Designing a nanobody against a DUF2508 family protein

The target was a DUF2508 family protein from Bacillota, or possibly one domain of it, with this sequence: MDARLEENLKAVLAKAATLAAGFFEPPRTALPVTDLYTAVEEAKADWVAARQYFETVTDPDLIDFAIFNLEAAERRYTYLLKQARACGGTG

The site was a mostly helical surface, and the nanobody set against it began as: QVQLVESGGGLVQAGGSLTLSCVASGRSVRYLTVGWFRQAPGKEREFVAAISSRSGSTNYADSVKGRFTISRDDAKNTVYLQMNSLKPEETAVYYCAAVFATAPRLDPDDYDYWGQGTQVTVSS

Co-folded model of the target and the binder:
């Protein structure tokens, strides 16, 4: 197996596992505002990391994965931000 | 690395039209959400319009809806802002900005890459 291909596959699998862990953890009860604010900050950091990952992707077979990963992170951030604004009442 | 270069600014009479261009290099604009922002002297940078990657979904500031149109030409790697019925209060430096995203983004802090700006002056 080409060492470059193996390294790309490892990166894809690691990224997929991280994303899946975030999506398969169901929300419990309504979070306190401070916990929700922390979740928003973490979701934004994940979205920023997904943007940085996409910038480094050179293999055309990995572009679709990188875009789906990016979209998932963006949607999670947008959702949590909306929840935080609704709970905080001020933003 | 993504680099953005704006052009098309200048002096125009009130009620006139102007087309701004934002040429991207480094990556295809089909992967970028691109937004236009403007900043008048002494004011904060404000959102004007954005176009999302791939689908090309658009969003406009209320003050420009119906008068401004954002579009994308993937072959030229360029995003355009057509500005019609310009008003003197739209005099500002106009900035193109981009980010790897899938929806239009209204917050300038969400954008990673910025152009140098192009001056638009609308005379009475």
């Amino acid at each position: 197996m080409d060492a470059r291909l193996e390294e790309n596959l490892k990166a894809v699998l690691a990224k997929a596992a991280t994303l899946a862990a975030g999506f398969f953890e169901p929300p419990r009860t309504a979070l306190p505002v401070t916990d929700l604010y922390t979740a928003v900050e973490e979701a934004k950091a994940d979205w920023v990391a997904a943007r940085q990952y996409f910038e480094t992707v050179t293999d055309p077979d990995l572009i679709d994965f990188a875009i789906f990963n990016l979209e998932a992170a963006e949607r999670r951030y947008t959702y949590l931000l909306k929840q935080a604004r609704a709970c905080g009442g001020t933003g | 690395q993504v680099q953005l270069v704006e052009s098309g600014g200048g002096l125009v009479q009130a009620g006139g039209s102007l087309t701004l261009s934002c040429v991207a290099s480094g990556r295809s604009v089909r992967y970028l959400t691109v937004g236009w922002f403007r900043q008048a002297p002494g004011k904060e940078r404000e959102f004007v319009a954005a176009i999302s990657s791939r689908s090309g979904s658009t969003n406009y500031a209320d003050s420009v809806k119906g008068r401004f149109t954002i579009s994308r030409d993937d072959a030229k790697n360029t995003v355009y802002l057509q500005m019609n019925s310009l008003k003197p209060e739209e005099t500002a430096v106009y900035y193109c900005a981009a980010v790897f995203a899938t929806a239009p983004r209204l917050d300038p802090d969400d954008y990673d890459y910025w152009g140098q700006g192009t001056q638009v002056t609308v005379s009475s």

On the target, Phe54, Val57, Ile63 and Ile67 formed a hydrophobic patch. The site also included aromatic Trp47 and Tyr77, basic Lys44 and Arg51, and acidic Glu55, Glu71 and Glu74.

All structures and binding changes here are computed predictions, not observations. Each design was made from the best one so far, called the parent, and compared with it. Numbering is sequential along each chain.

The first design combined Arg54Leu in CDR2 with Thr102Val and Asp110Ile in CDR3. Arg54 had touched target Ile67 and paired with Glu71, Thr102 had hydrogen-bonded to target Glu74, and Asp110 had paired with target Lys44. The design ranked far lower and could not be placed reliably on the target. Removing polar partners from charged residues probably hurt, though no single replacement could be blamed.

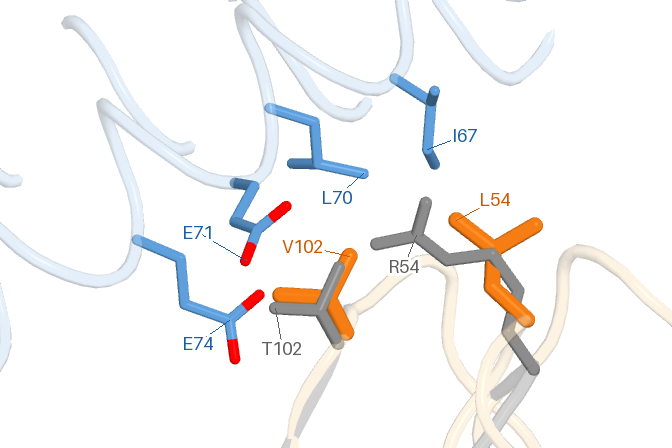
Thr102Val and Arg54Leu near target Ile67, Glu71 and Glu74, with old side chains gray, new ones orange and target residues blue. These views use one predicted model apiece and draw its polar contacts as dashes; some don't hold up in repeat predictions, and the text doesn't count them.

Val99Asp changed a CDR3 residue that lay against target Arg51. It was computed to be strongly unfavorable, and its pose was uncertain. Although aspartate can pair with arginine, partly burying a charge here may have cost more than pairing could repay.

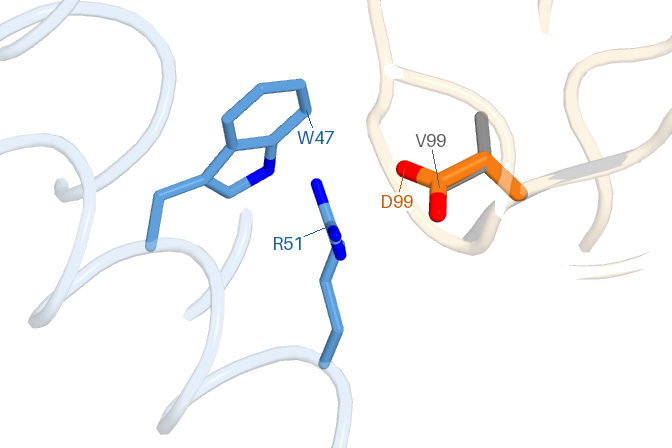
Val99Asp, laid onto the parent's pose, beside target Trp47 and Arg51.

Asp112Trp put a large ring in place of the CDR3 carboxylate that paired with target Arg51. This design was predicted to bind much more weakly. No dependable complex emerged, but the lost salt bridge and the added bulk were both plausible causes.

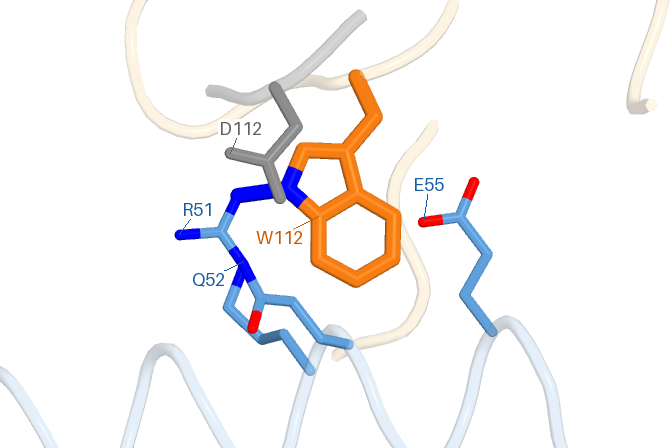
Asp112Trp near target Arg51, Gln52 and Glu55.

Val99Ile added one carbon to the side chain resting on target Arg51. It ranked lower, with no trustworthy pose. Together with the aspartate result, this suggested a snug position suited to a small nonpolar residue.

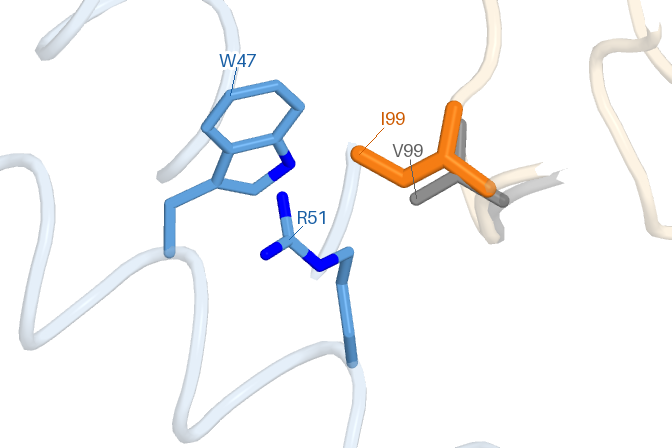
Val99Ile beside target Trp47 and Arg51.

Asp110Asn neutralized a residue that paired with target Lys44 and leaned on Trp47. The replacement was predicted to weaken binding, and the geometry was left unresolved. Because asparagine has nearly the shape of aspartate, the charge was probably what mattered.

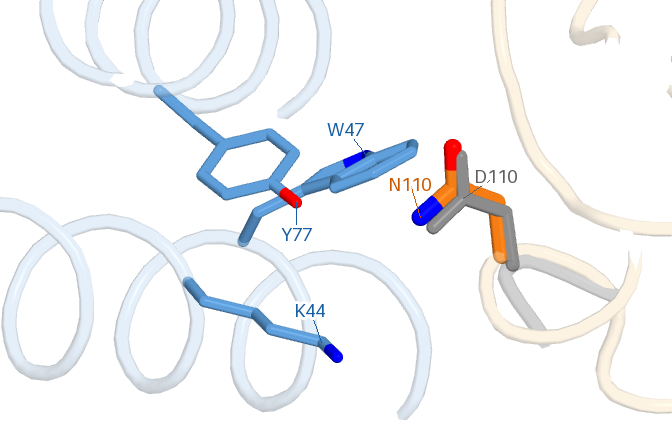
Asp110Asn with target Lys44, Trp47 and Tyr77.

Ala103Leu enlarged a CDR3 residue that only grazed target Glu74. The design ranked higher and became the parent. Leu103 lay against target Glu74, Arg75 and Thr78, with a backbone hydrogen bond to Glu74. Even charged side chains have nonpolar stems, and leucine likely helped by covering them.

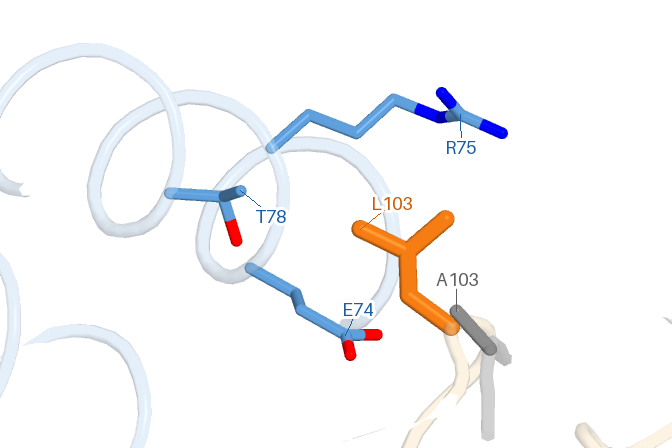
Ala103Leu with target Glu74, Arg75 and Thr78.

Ser28Phe altered a CDR1 position that had no lasting contact with the target. This design was predicted to bind much more tightly and was carried forward. The ring settled against target Phe54, Val57 and Ile63, presumably burying hydrophobic surface that serine could not reach.

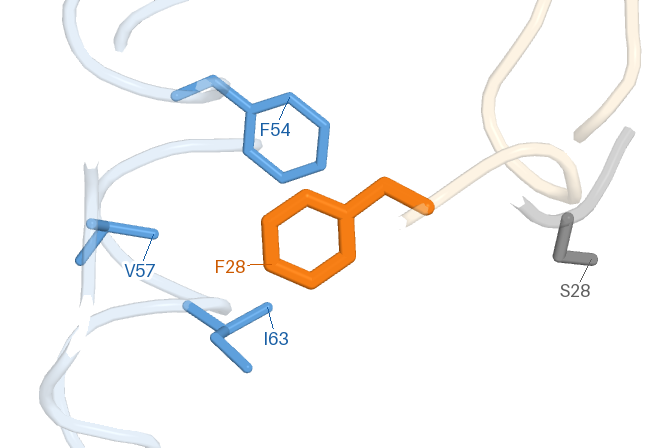
Ser28Phe with target Phe54, Val57 and Ile63, the old binder laid onto the new pose.

Arg105Met replaced a CDR3 arginine that lay against target Trp47, formed a salt bridge with Glu74 and hydrogen-bonded to Thr78. It was computed to be highly unfavorable. Methionine still touched Trp47 and Glu74 but made neither polar interaction, which suggested that packing alone was insufficient here.

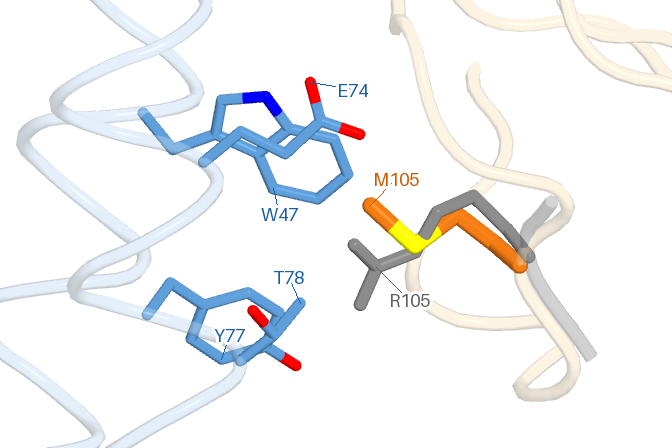
Arg105Met among target Trp47, Glu74, Tyr77 and Thr78.

Phe28Leu shrank the side chain covering target Phe54, Val57 and Ile63. The ranking hardly moved, and the parent was kept. Leucine retained only the Phe54 contact, while binder Asp112 came near the like charge of target Glu55. Covering Phe54 may therefore have supplied most of this position's benefit.

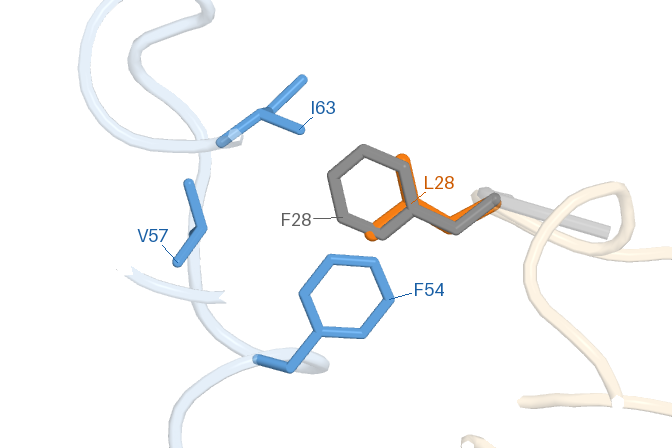
Phe28Leu with target Phe54, Val57 and Ile63.

Tyr113Met exchanged a CDR3 residue that hydrogen-bonded to target Glu55. It was computed to be about neutral and was not adopted. Methionine merely brushed Glu55, and binder Asp110 gained a backbone hydrogen bond to target Arg51. The tyrosine's bond was apparently either minor or offset.

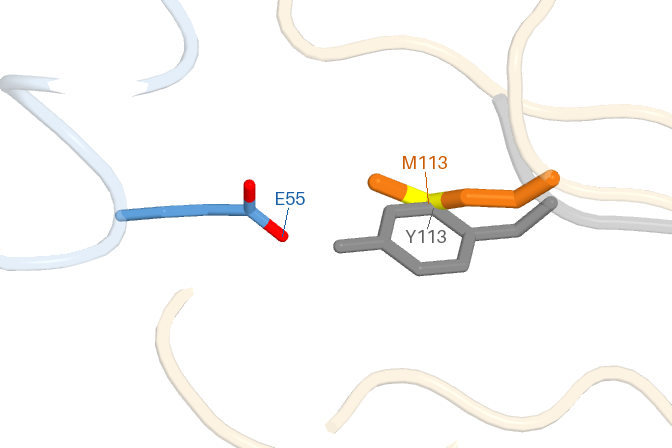
Tyr113Met beside target Glu55.

The next design joined Arg54Lys, Thr102Ser and Tyr113Lys. In this parent, Arg54 only skimmed target Ile67, Thr102 touched target Glu71 and hydrogen-bonded to Glu74, and Tyr113 hydrogen-bonded to target Glu55. The combination was predicted to strengthen binding and became the parent. Lys54 and Lys113 formed salt bridges with Glu71 and Glu55 respectively, while Ser102 kept the threonine's contacts. Elsewhere, binder Asp110 gained a backbone hydrogen bond to target Arg51, and binder Arg105 lost its packing against Glu74 but kept the salt bridge. Better charge pairing was a likely reason, although the replacements were not separated.

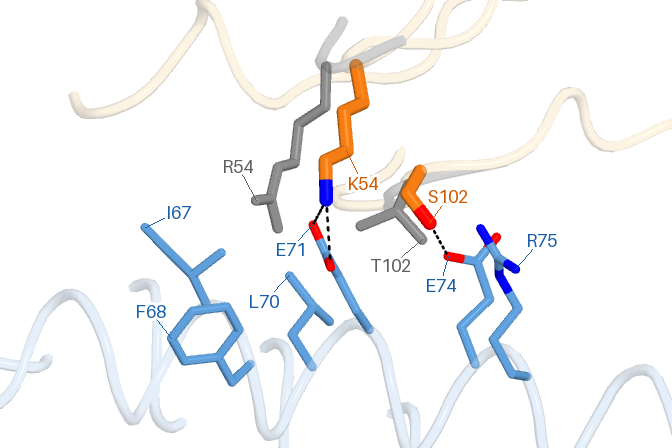
Thr102Ser and Arg54Lys near target Ile67, Glu71 and Glu74.

Phe100Val removed a CDR3 ring that rested on target Phe54 and Glu55. The design ranked far lower. Valine touched target Arg51 and Phe54, while binder Phe28 shifted from target Val57 and Ile63 toward Glu55, and binder Asp110 lost its bond to Arg51. The ring probably filled space and supported the surrounding interface in a way valine could not.

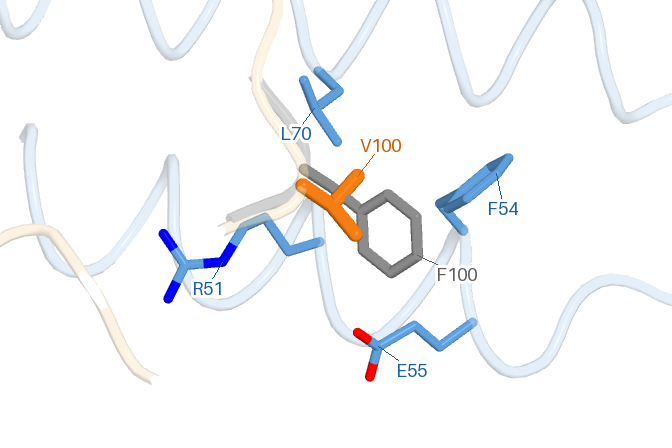
Phe100Val among target Arg51, Phe54, Glu55 and Leu70.

Lys54Arg restored arginine where lysine paired with target Glu71. Predicted binding was essentially unchanged, so the parent kept lysine. Arginine made the same salt bridge, implying that either base served and that the earlier three-part gain owed more to Ser102, Lys113 or both.

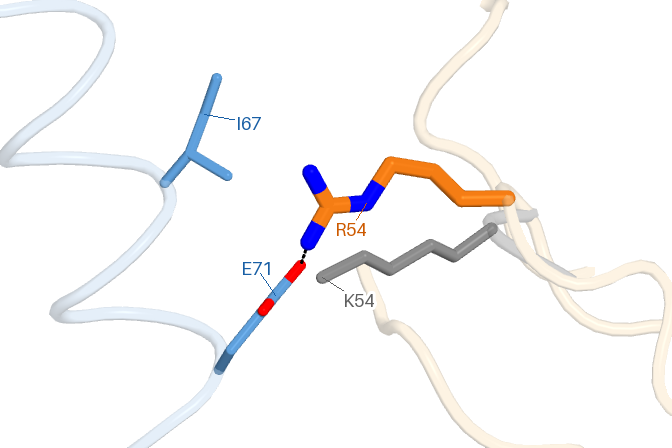
Lys54Arg with target Ile67 and Glu71.

Phe28Ser returned to serine at the position touching target Phe54, Val57 and Ile63. The reversal was predicted to weaken binding greatly. Serine again found no stable contact, and binder Arg27 moved against target Phe54 while losing its hydrogen bond to the Val57 backbone. This supported the inference that the patch needed a hydrophobic partner here.

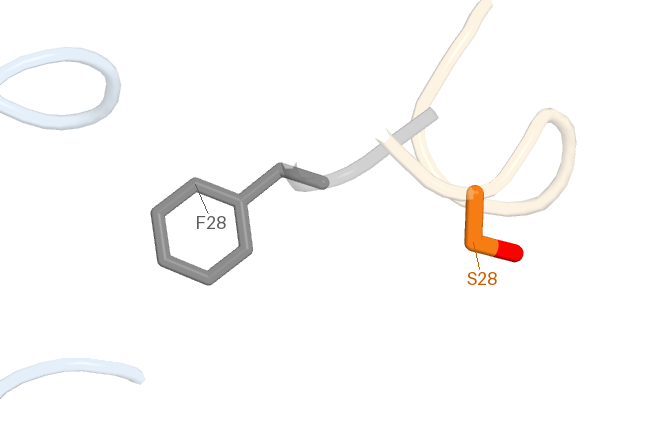
Phe28Ser, with the old binder laid onto the new pose.

Ala101Asn, Arg105Ala and Asp109Glu were made together in CDR3. Ala101 had lightly touched target Trp47 and Glu74, Arg105 had engaged target Trp47, Glu74, Tyr77 and Thr78, and Asp109 had made a backbone hydrogen bond to target Lys44. The design ranked much lower and gave no reliable pose. Losing the arginine was a reasonable suspect, given Arg105Met, but the other replacements may have contributed.

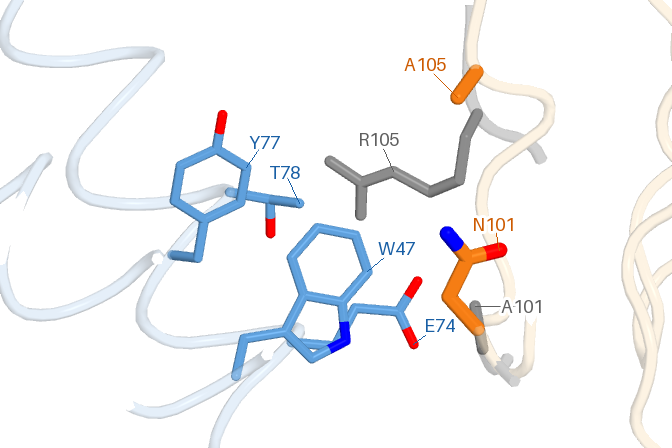
Arg105Ala and Ala101Asn near target Trp47, Glu74, Tyr77 and Thr78.

Another design combined Tyr31Phe in CDR1 with Leu103Phe and Arg105Thr. Tyr31 had rested on target Phe54 and Ile67, Leu103 on target Glu74, Arg75 and Thr78, and Arg105 on target Trp47 and Tyr77 while bonding to Glu74 and Thr78. The set was computed to be unfavorable. Phe31 kept the tyrosine's contacts, Thr105 made no persistent contact, and Phe103 left Arg75 and reached Trp47 and Tyr77. The new ring at 103 may have partly replaced the arginine's packing, but it could not supply the charge.

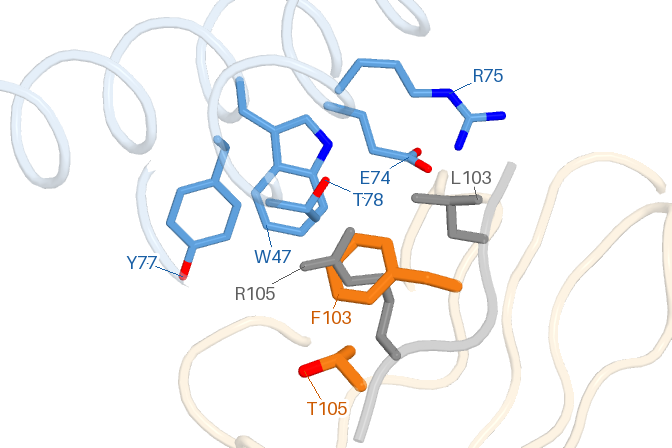
Leu103Phe and Arg105Thr with target Trp47, Glu74, Arg75, Tyr77 and Thr78.

Arg27Phe, Phe28Thr and Arg105Ile came next. Arg27 in CDR1 had hydrogen-bonded to the target backbone at Glu55 and Val57, Phe28 had covered the hydrophobic patch, and Arg105 had paired with target Glu74. This design was predicted to bind far more weakly. Phe27 reached target Phe54 without the hydrogen bonds, Thr28 held no steady contact, and Ile105 scarcely met target Trp47 and Glu74. Several losses probably added up.

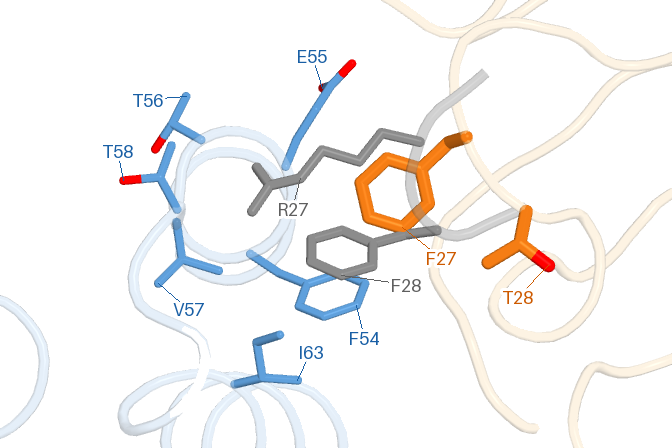
Arg27Phe and Phe28Thr near target Phe54, Glu55, Val57 and Ile63.

Phe100Leu put an aliphatic side chain in place of the ring on target Phe54 and Glu55. It ranked lower than the parent. Leucine touched both residues and target Arg51, but binder Phe28 again slipped off target Val57 and Ile63, and binder Lys113 lost its salt bridge. The penalty was smaller than with valine, perhaps because leucine filled more of the ring's space.

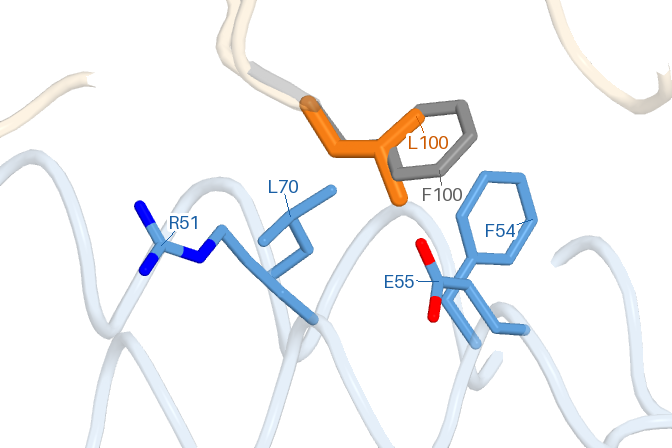
Phe100Leu among target Arg51, Phe54, Glu55 and Leu70.

The best design overall carried Ser28Phe, Arg54Lys, Thr102Ser, Ala103Leu and Tyr113Lys. It ranked far higher than the start, and its interface was modelled with confidence. Its sequence was: QVQLVESGGGLVQAGGSLTLSCVASGRFVRYLTVGWFRQAPGKEREFVAAISSKSGSTNYADSVKGRFTISRDDAKNTVYLQMNSLKPEETAVYYCAAVFASLPRLDPDDYDKWGQGTQVTVSS

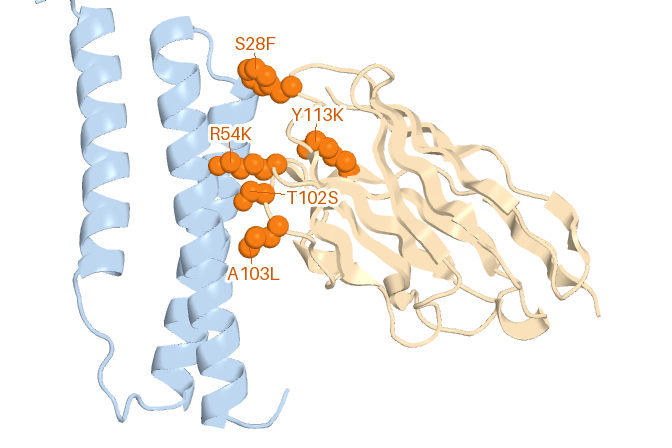
The final complex, with the target pale blue, the binder pale orange and side chains that differ from the start as orange spheres.

Against this target, the predictions favored hydrophobic cover accompanied by matched charges. Around target Phe54, they preferred phenylalanine or leucine at binder position 28 and phenylalanine at 100. Leucine at 103 suited the surface of target Glu74, Arg75 and Thr78, and valine at 99 fitted beside target Trp47 and Arg51.

Among the charges, they favored binder Arg105 opposite target Glu74, Asp110 opposite Lys44, and Asp112 opposite Arg51. Either lysine or arginine at binder position 54 served target Glu71. The best design also offered a small hydroxyl side chain at 102 to Glu74 and lysine at 113 to Glu55, though their separate worth remained unknown. The changes to avoid were a small polar residue at 28, a smaller side chain at 100, extra bulk or charge at 99, and loss of charge at 105, 110 or 112.